Q: A valine on one of the target's helices lies at the heart of this site. What surrounds it, and what binds there?

A: The target is a DUF2249 domain-containing protein from Oryzomicrobium, and the valine has greasy neighbours, with charged residues nearby. The binder is a nanobody, numbered sequentially along its chain. Every structure and outcome here is computed, with effects drawn from comparing predicted interfaces rather than from measurement.

Q: The target sequence is: MKLNLEALDGPVIDARDLEPPEPFVRTMAALDDIGPGQSLHLVLPREPYPLYNALAMNGFTHDTSYSDDGFVVVRIFRK

The starting nanobody, our initial baseline, is: QVQLVESGGGLVQPGRSLRLSCAASGYTLSNRTVAWYRQAPGKQRELVASILRLGSTVYADSVKGRFTISRDNGKNTVYLQMNSLKPEDTAVYYCNVPLLNYWGQGTQVTVSS

A model of the two together, with the target as the first chain:
Amino acid sequence: MKLNLEALDGPVIDARDLEPPEPFVRTMAALDDIGPGQSLHLVLPREPYPLYNALAMNGFTHDTSYSDDGFVVVRIFRK
Amino acid sequence: QVQLVESGGGLVQPGRSLRLSCAASGYTLSNRTVAWYRQAPGKQRELVASILRLGSTVYADSVKGRFTISRDNGKNTVYLQMNSLKPEDTAVYYCNVPLLNYWGQGTQVTVSS
């Protein structure tokens, strides 16, 4: 599946060209406004394993998928 | 009206300290991720430090161990304590709520002999 940002349902943070720690900070800031039934999508060049613990500690869970182009999409939503 | 006002900048010698303040009016900072950014002449704006909604802190590698971000909810204010300042810290410093598209004038920090 090729990455298509317009097909993602909800707000999208494209962090493919951002350096740490900015992707993390933007993600957590956007989650300040995510409520029940809403999702945030984070697009990255690599799977962000360190992020997953922070999400869980803040009451969020995620689904991670991979594009045919080799990018990672993490969908984040409330538990 | 929403206002974020940065203050506390100045001209200092290398190795000295400054404390920046970001005061908000018309907007409550206590429930938000808040960040300090800086922009040096001819460079892109870069993230320096952030304090998350629940109080965890994050720093760019270039300032880790020297800068400390903190929040005083009673004063609706966020601080950046900058110790062991170096010439490469010279920049205009801005506070911002990430994803809130408002940027004030910032406060100039100049570190020079």

Binder R32 in CDR1 forms a salt bridge with target D33. In CDR2, L52 rests on target F24 and M28, and R53 on target D32. Does a variant with R to H at position 32, L to M at 52 and R to Y at 53 leave predicted binding unchanged?

A: No, it falls steeply, and no reliable pose emerges. Losing both arginines beside acidic residues may matter, but the swaps cannot be separated.

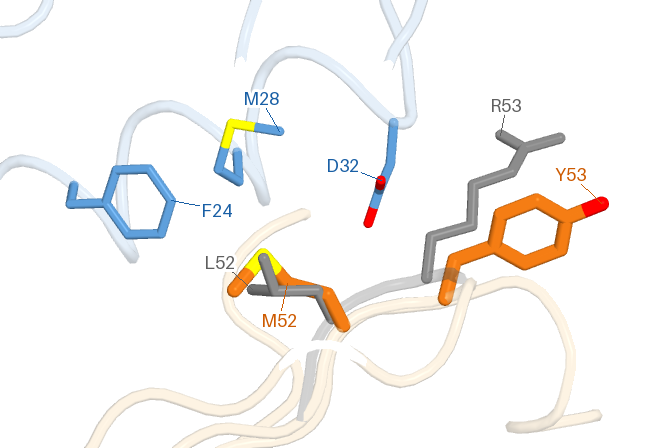
L to M at 52 and R to Y at 53, overlaid on the earlier pose near target F24, M28 and D32, with old side chains gray, new ones orange and target residues blue. Only one of the repeated predictions is pictured each time, with dashes for its possible hydrogen bonds; only those that persist from model to model count as bonds in the text.

Q: Binder S50 in CDR2 sits against that valine, target V25, while N31 and L54 graze target D32 and N58 respectively. True or false: N to D at position 31, S to T at 50 and L to Y at 54 would cost predicted binding.

A: True. The new residues make similar contacts, but binder L47 loses target E22 and binder V58 loses V25. Threonine's extra methyl may nudge its neighbours away.

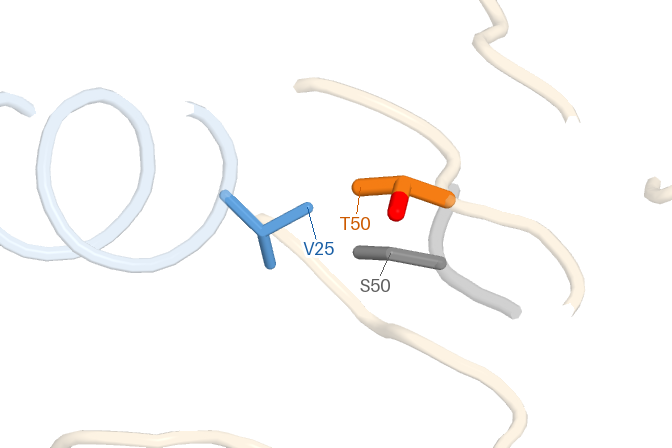
S to T at 50, beside target V25.

Q: Binder T33 touches target A29 and hydrogen-bonds to target D32. Is T to S at position 33 predicted to bind worse than the baseline?

A: Yes. Serine keeps the same contacts, so they don't explain the drop; perhaps threonine's methyl improves the fit.

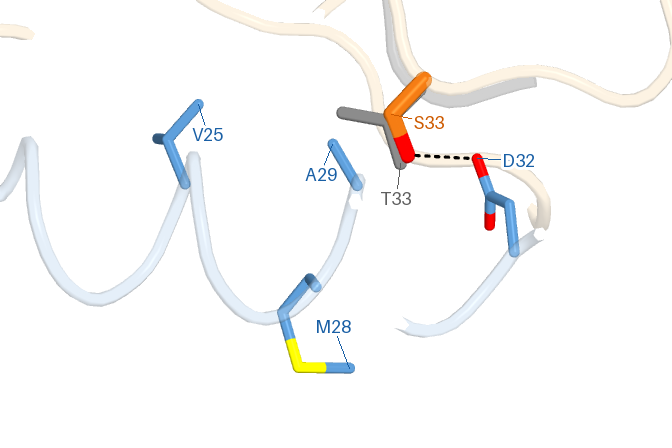
T to S at 33, with target V25, M28, A29 and D32.

Q: Binder L52 lies on target F24 and M28. Does L to F at position 52 leave predicted binding unchanged?

A: Yes, roughly, and the baseline stands. The ring and binder P98 both reach target V25, but binder V58 loses it and R53 leaves target D32. Gains and losses seem to cancel.

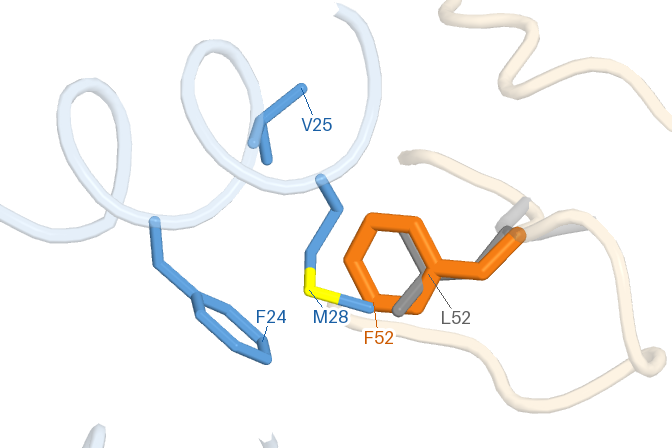
L to F at 52, with target F24, V25 and M28.

Q: Binder N101 in CDR3 has no lasting hold on the target. True or false: N to G at position 101 would cost predicted binding.

A: False; it is about the same, probably because glycine makes no contact either. The swap is not kept.

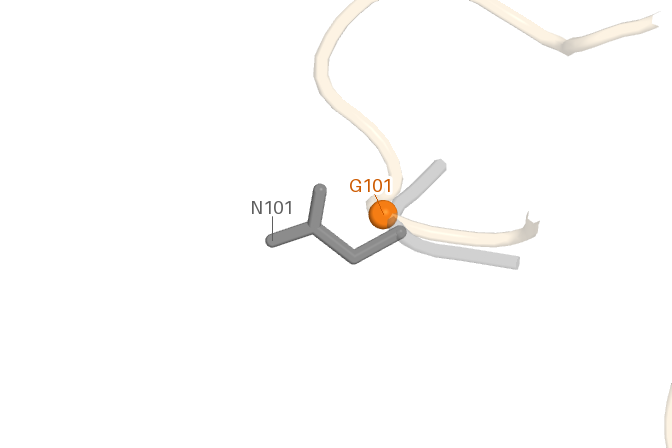
N to G at 101, with no target residue near enough to draw.

Q: Binder R53 leans on target D32, and in CDR3, P98 meets target A29 and L99 meets A30. Is the variant with R to K at position 53, P to I at 98 and L to N at 99 predicted to bind worse?

A: No, better, and it becomes the baseline. K53 forms a salt bridge with target D32, I98 spans target V25, R26 and A29, and N99 only skims the helix. Framework Y37 now touches and hydrogen-bonds to target E22. Together these seem to outweigh losing binder R32's salt bridge and T33's hydrogen bonds.

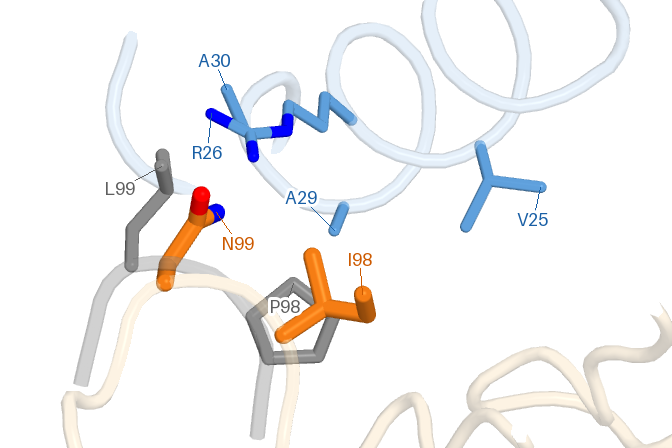
P to I at 98 and L to N at 99, with target V25, R26, A29 and A30.

Q: In CDR2, L52 now only brushes target F24, V25 and M28, V58 covers target P21, F24 and V25, and Y59 grazes P21. Do L to P at position 52, V to I at 58 and Y to F at 59 leave predicted binding unchanged?

A: No, it goes down. I58 and F59 keep their predecessors' contacts, but P52 loses the target and K53's salt bridge breaks. Proline may distort the loop.

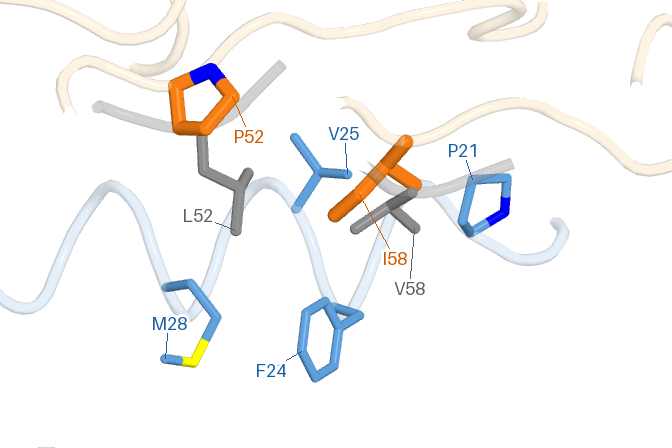
V to I at 58 and L to P at 52, with target P21, F24, V25 and M28.

Q: True or false: on this baseline, L to F at position 52 alone, replacing that lightly touching leucine, would cost predicted binding.

A: False; it holds about level, and leucine stays. The ring settles more firmly on target F24, V25 and M28, with no evident benefit.

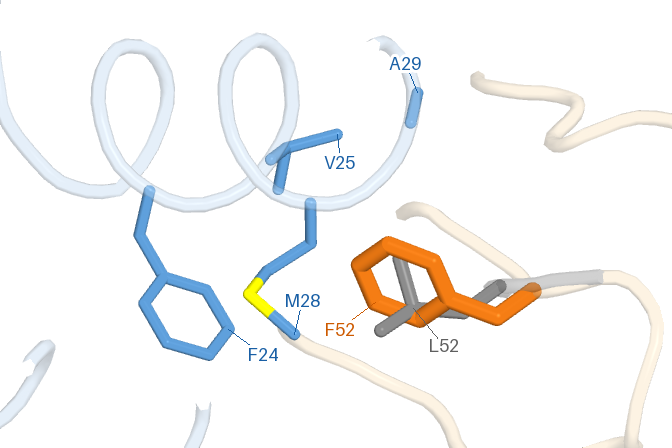
L to F at 52, with target F24, V25, M28 and A29.

Q: Binder S50 meets target V25, L52 brushes the greasy patch, and I98 spans target V25, R26 and A29. Are S to Q at position 50, L to G at 52 and I to F at 98 predicted to bind worse?

A: Yes, much worse, with no dependable placement. Larger residues may crowd V25, while glycine removes a hydrophobic side chain.

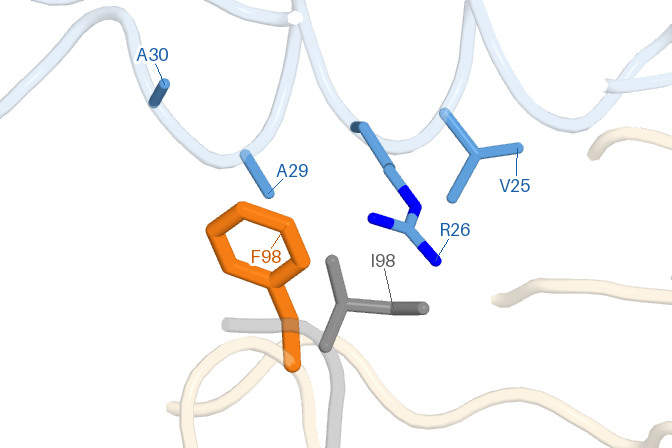
I to F at 98, overlaid on the earlier pose near target V25, R26, A29 and A30.

Q: Binder S50, V58 and I98 all touch target V25. Do S to F at position 50, V to R at 58 and I to F at 98 leave predicted binding unchanged?

A: No, it drops sharply and the pose is uncertain. Each swap adds bulk around the valine, and arginine brings charge to a nonpolar surface.

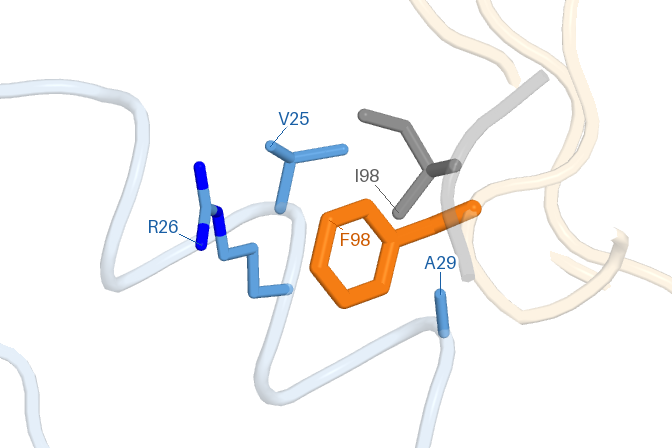
I to F at 98, with target V25, R26 and A29.

Q: Binder T33 and I98 share target A29, and K53 pairs with target D32. True or false: T to M at position 33, K to R at 53 and I to Y at 98 would cost predicted binding.

A: True, heavily; no convincing complex forms. Alanine lets a partner approach closely, so bigger side chains here may not fit.

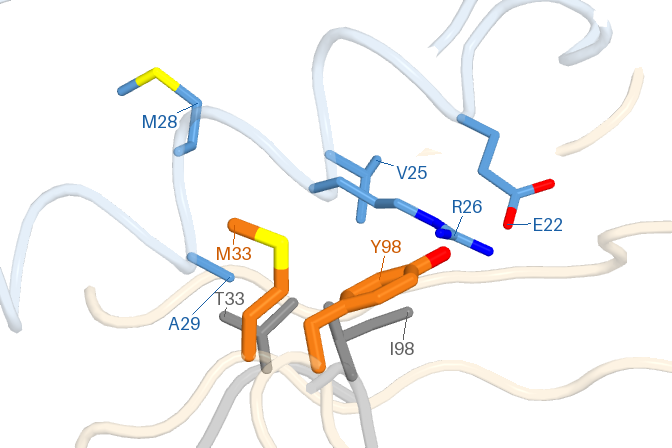
I to Y at 98 and T to M at 33, with target E22, V25, R26, M28 and A29.

Q: Binder L100 in CDR3 makes no consistent target contact. Is L to T at position 100 predicted to bind worse?

A: No, better, and it is carried forward. Threonine makes no steady contact either, so the cause is unclear, possibly an effect on the loop's shape.

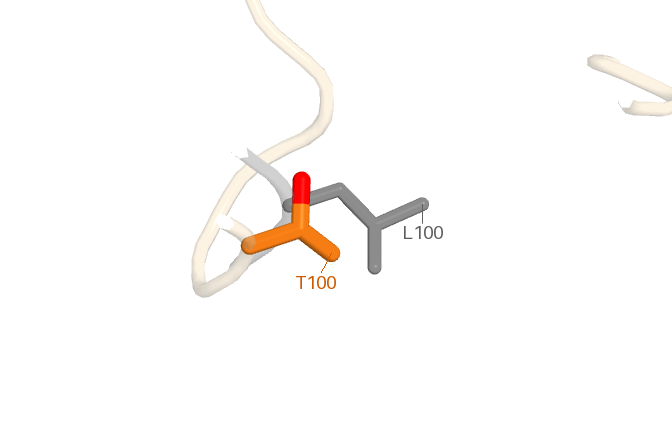
L to T at 100, with no target residue near enough to draw.

Q: Binder N99 now hydrogen-bonds to the backbone of target R26. Does N to Y at position 99 leave predicted binding unchanged?

A: Yes, essentially, so asparagine stays. Tyrosine keeps that bond and lies along target R26, A29 and A30. Binder Y37 also bonds to R26, but I98 loses it, which may offset the gains.

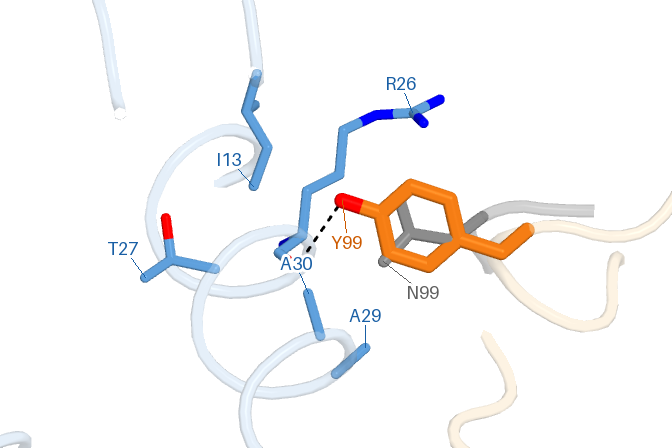
N to Y at 99, with target I13, R26, T27, A29 and A30.

Q: Binder T33 contacts target A29, L52 contacts M28, and Y59 skims P21. True or false: T to K at position 33, L to M at 52 and Y to I at 59 would cost predicted binding.

A: True, by a wide margin, leaving no trustworthy pose. A long lysine may jam against A29, though the other swaps could contribute.

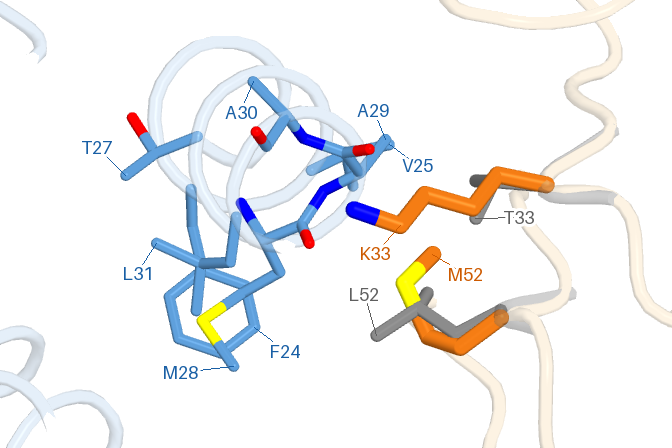
T to K at 33 and L to M at 52, overlaid on the earlier pose near target F24, V25, M28 and A29.

Q: Binder L52 rests on target M28, while N31 and N101 have no steady contacts. Are N to G at position 31, L to F at 52 and N to D at 101 predicted to bind worse?

A: No, better, and this is the new baseline. F52 covers target V25, M28 and A29, and binder N99 adds a hydrogen bond to target R26. G31 and D101 stay off the target. Since phenylalanine alone was neutral on earlier baselines, it cannot simply take the credit.

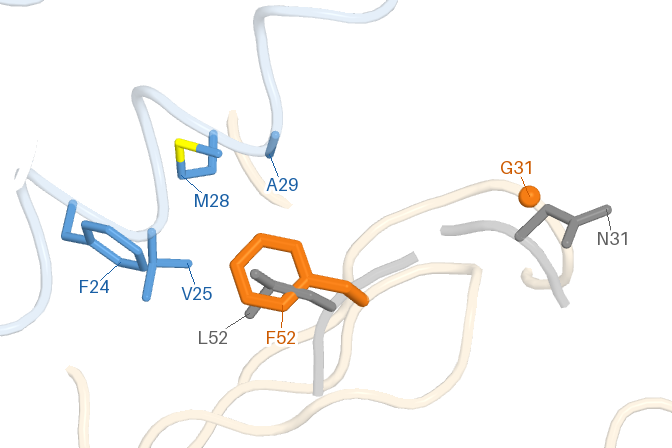
L to F at 52 and N to G at 31, with target F24, V25, M28 and A29.

Q: Binder R32 now lacks a steady partner, S50 touches target V25, and N99 lies against and hydrogen-bonds to target R26. Do R to I at position 32, S to L at 50 and N to S at 99 leave predicted binding unchanged?

A: No, it falls a long way, with no clear docking position. Leucine may overfill the space beside V25, and serine may be too short to hold R26.

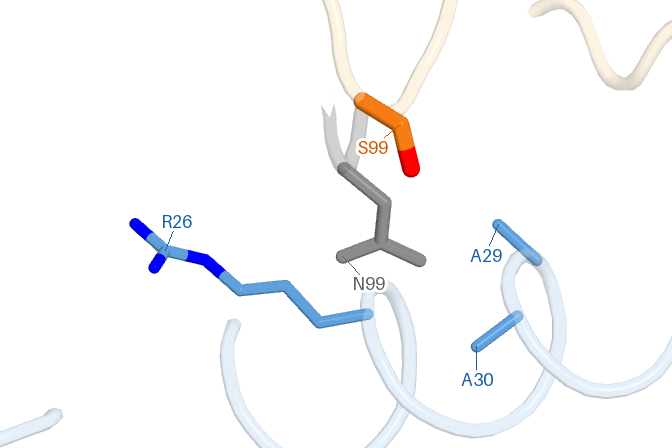
N to S at 99, with target R26, A29 and A30.

Q: Binder S50 meets target V25, V58 covers target P21, F24 and V25, and N99 grips target R26. True or false: S to M at position 50, V to Y at 58 and N to E at 99 would cost predicted binding.

A: True, severely, and the binder shifts. M50 lands on target M28, Y58 on target F24 and A54, and E99 finds no stable partner. New contacts, including binder K53 with target D33, apparently cannot replace Y37's hold on target E22 and L47's on P21. Added bulk may force the move.

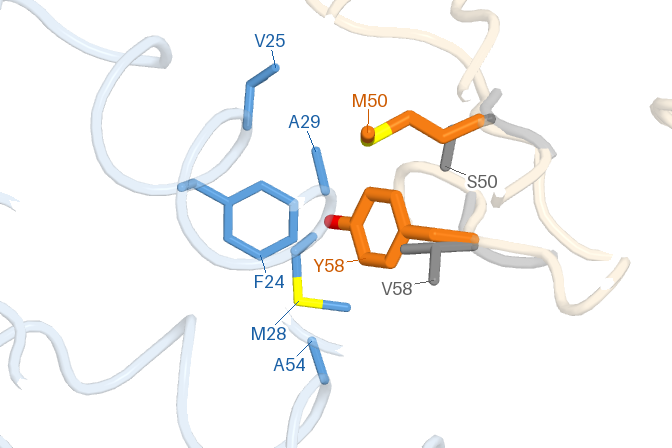
V to Y at 58 and S to M at 50, with the old binder overlaid on the new pose near target F24, V25, M28, A29 and A54.

Q: Binder K53 pairs with target D32, I98 spans target V25, R26 and A29, and D101 makes no regular contact. Are K to R at position 53, I to P at 98 and D to N at 101 predicted to bind worse?

A: Yes. R53 only grazes target D32, P98 misses R26, and binder V58 loses V25. Binder R32's salt bridge and T33's hydrogen bonds return, suggesting that those starting contacts are worth less than what is lost.

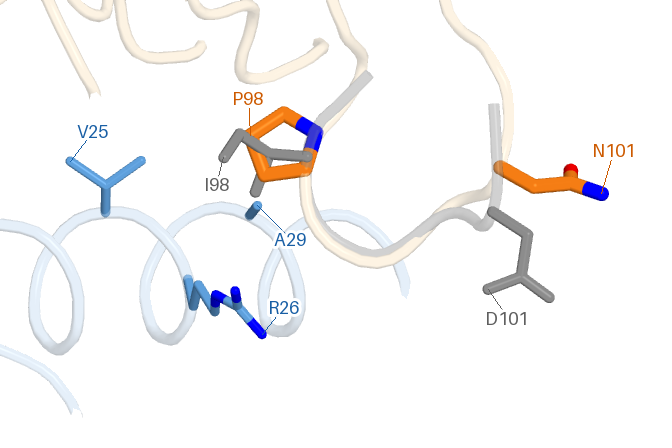
I to P at 98 and D to N at 101, with target V25, R26 and A29.

Q: Binder F52 and I98 both touch target V25 and A29, while R32 has no steady partner. Do R to Y at position 32, F to W at 52 and I to F at 98 leave predicted binding unchanged?

A: No, it plunges, and no credible pose remains. The larger rings may compete for room over the helix.

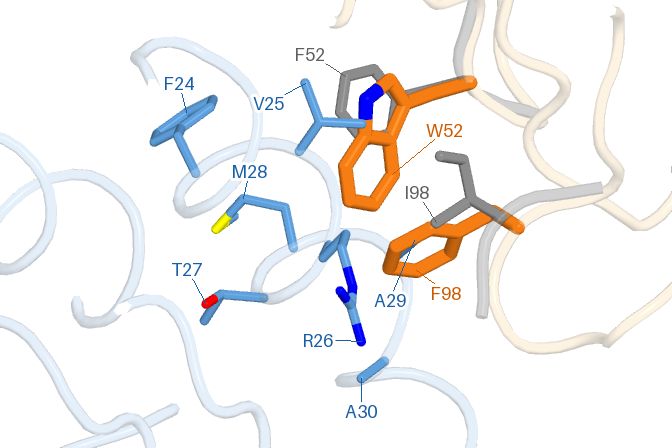
F to W at 52 and I to F at 98, overlaid on the earlier pose near target F24, V25, R26, M28 and A29.

Q: Which design is best overall?

A: The baseline carrying G31, F52, K53, I98, N99, T100 and D101. It has a confidently modelled interface and is predicted to bind far better than the start.

Its sequence is: QVQLVESGGGLVQPGRSLRLSCAASGYTLSGRTVAWYRQAPGKQRELVASIFKLGSTVYADSVKGRFTISRDNGKNTVYLQMNSLKPEDTAVYYCNVINTDYWGQGTQVTVSS

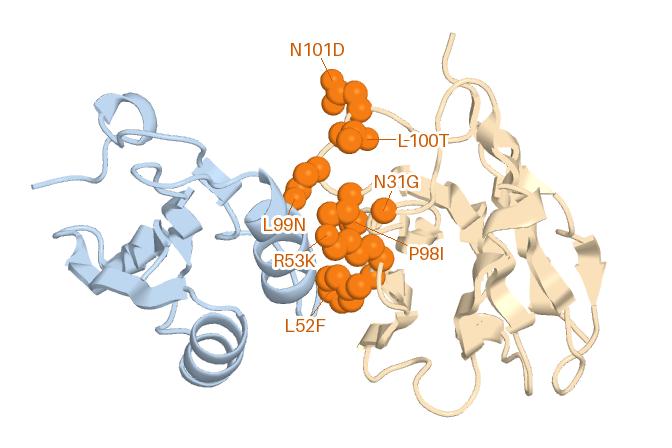
The whole final complex, with the target pale blue, the binder pale orange and side chains that differ from the start as orange spheres.

Q: What does this target want from a binder?

A: The predictions favor a snug, largely hydrophobic fit around target V25. Binder L47 and V58 cover the P21 end, a small serine sits at 50, leucine or phenylalanine at 52 reaches target M28, and isoleucine at 98 spans V25, R26 and A29. Binder T33 meets A29, where it outperforms serine.

At the rim, they favor polar partners: binder Y37 for target E22, lysine at 53 for target D32, and asparagine or tyrosine at 99 for target R26. Threonine at 100 helps without steady contact.

They disfavor long side chains at binder position 33, anything larger than serine at 50, proline or glycine at 52, bulky residues at 58 and aromatic rings at 98. Those warnings all come from combined swaps, so each is an inference.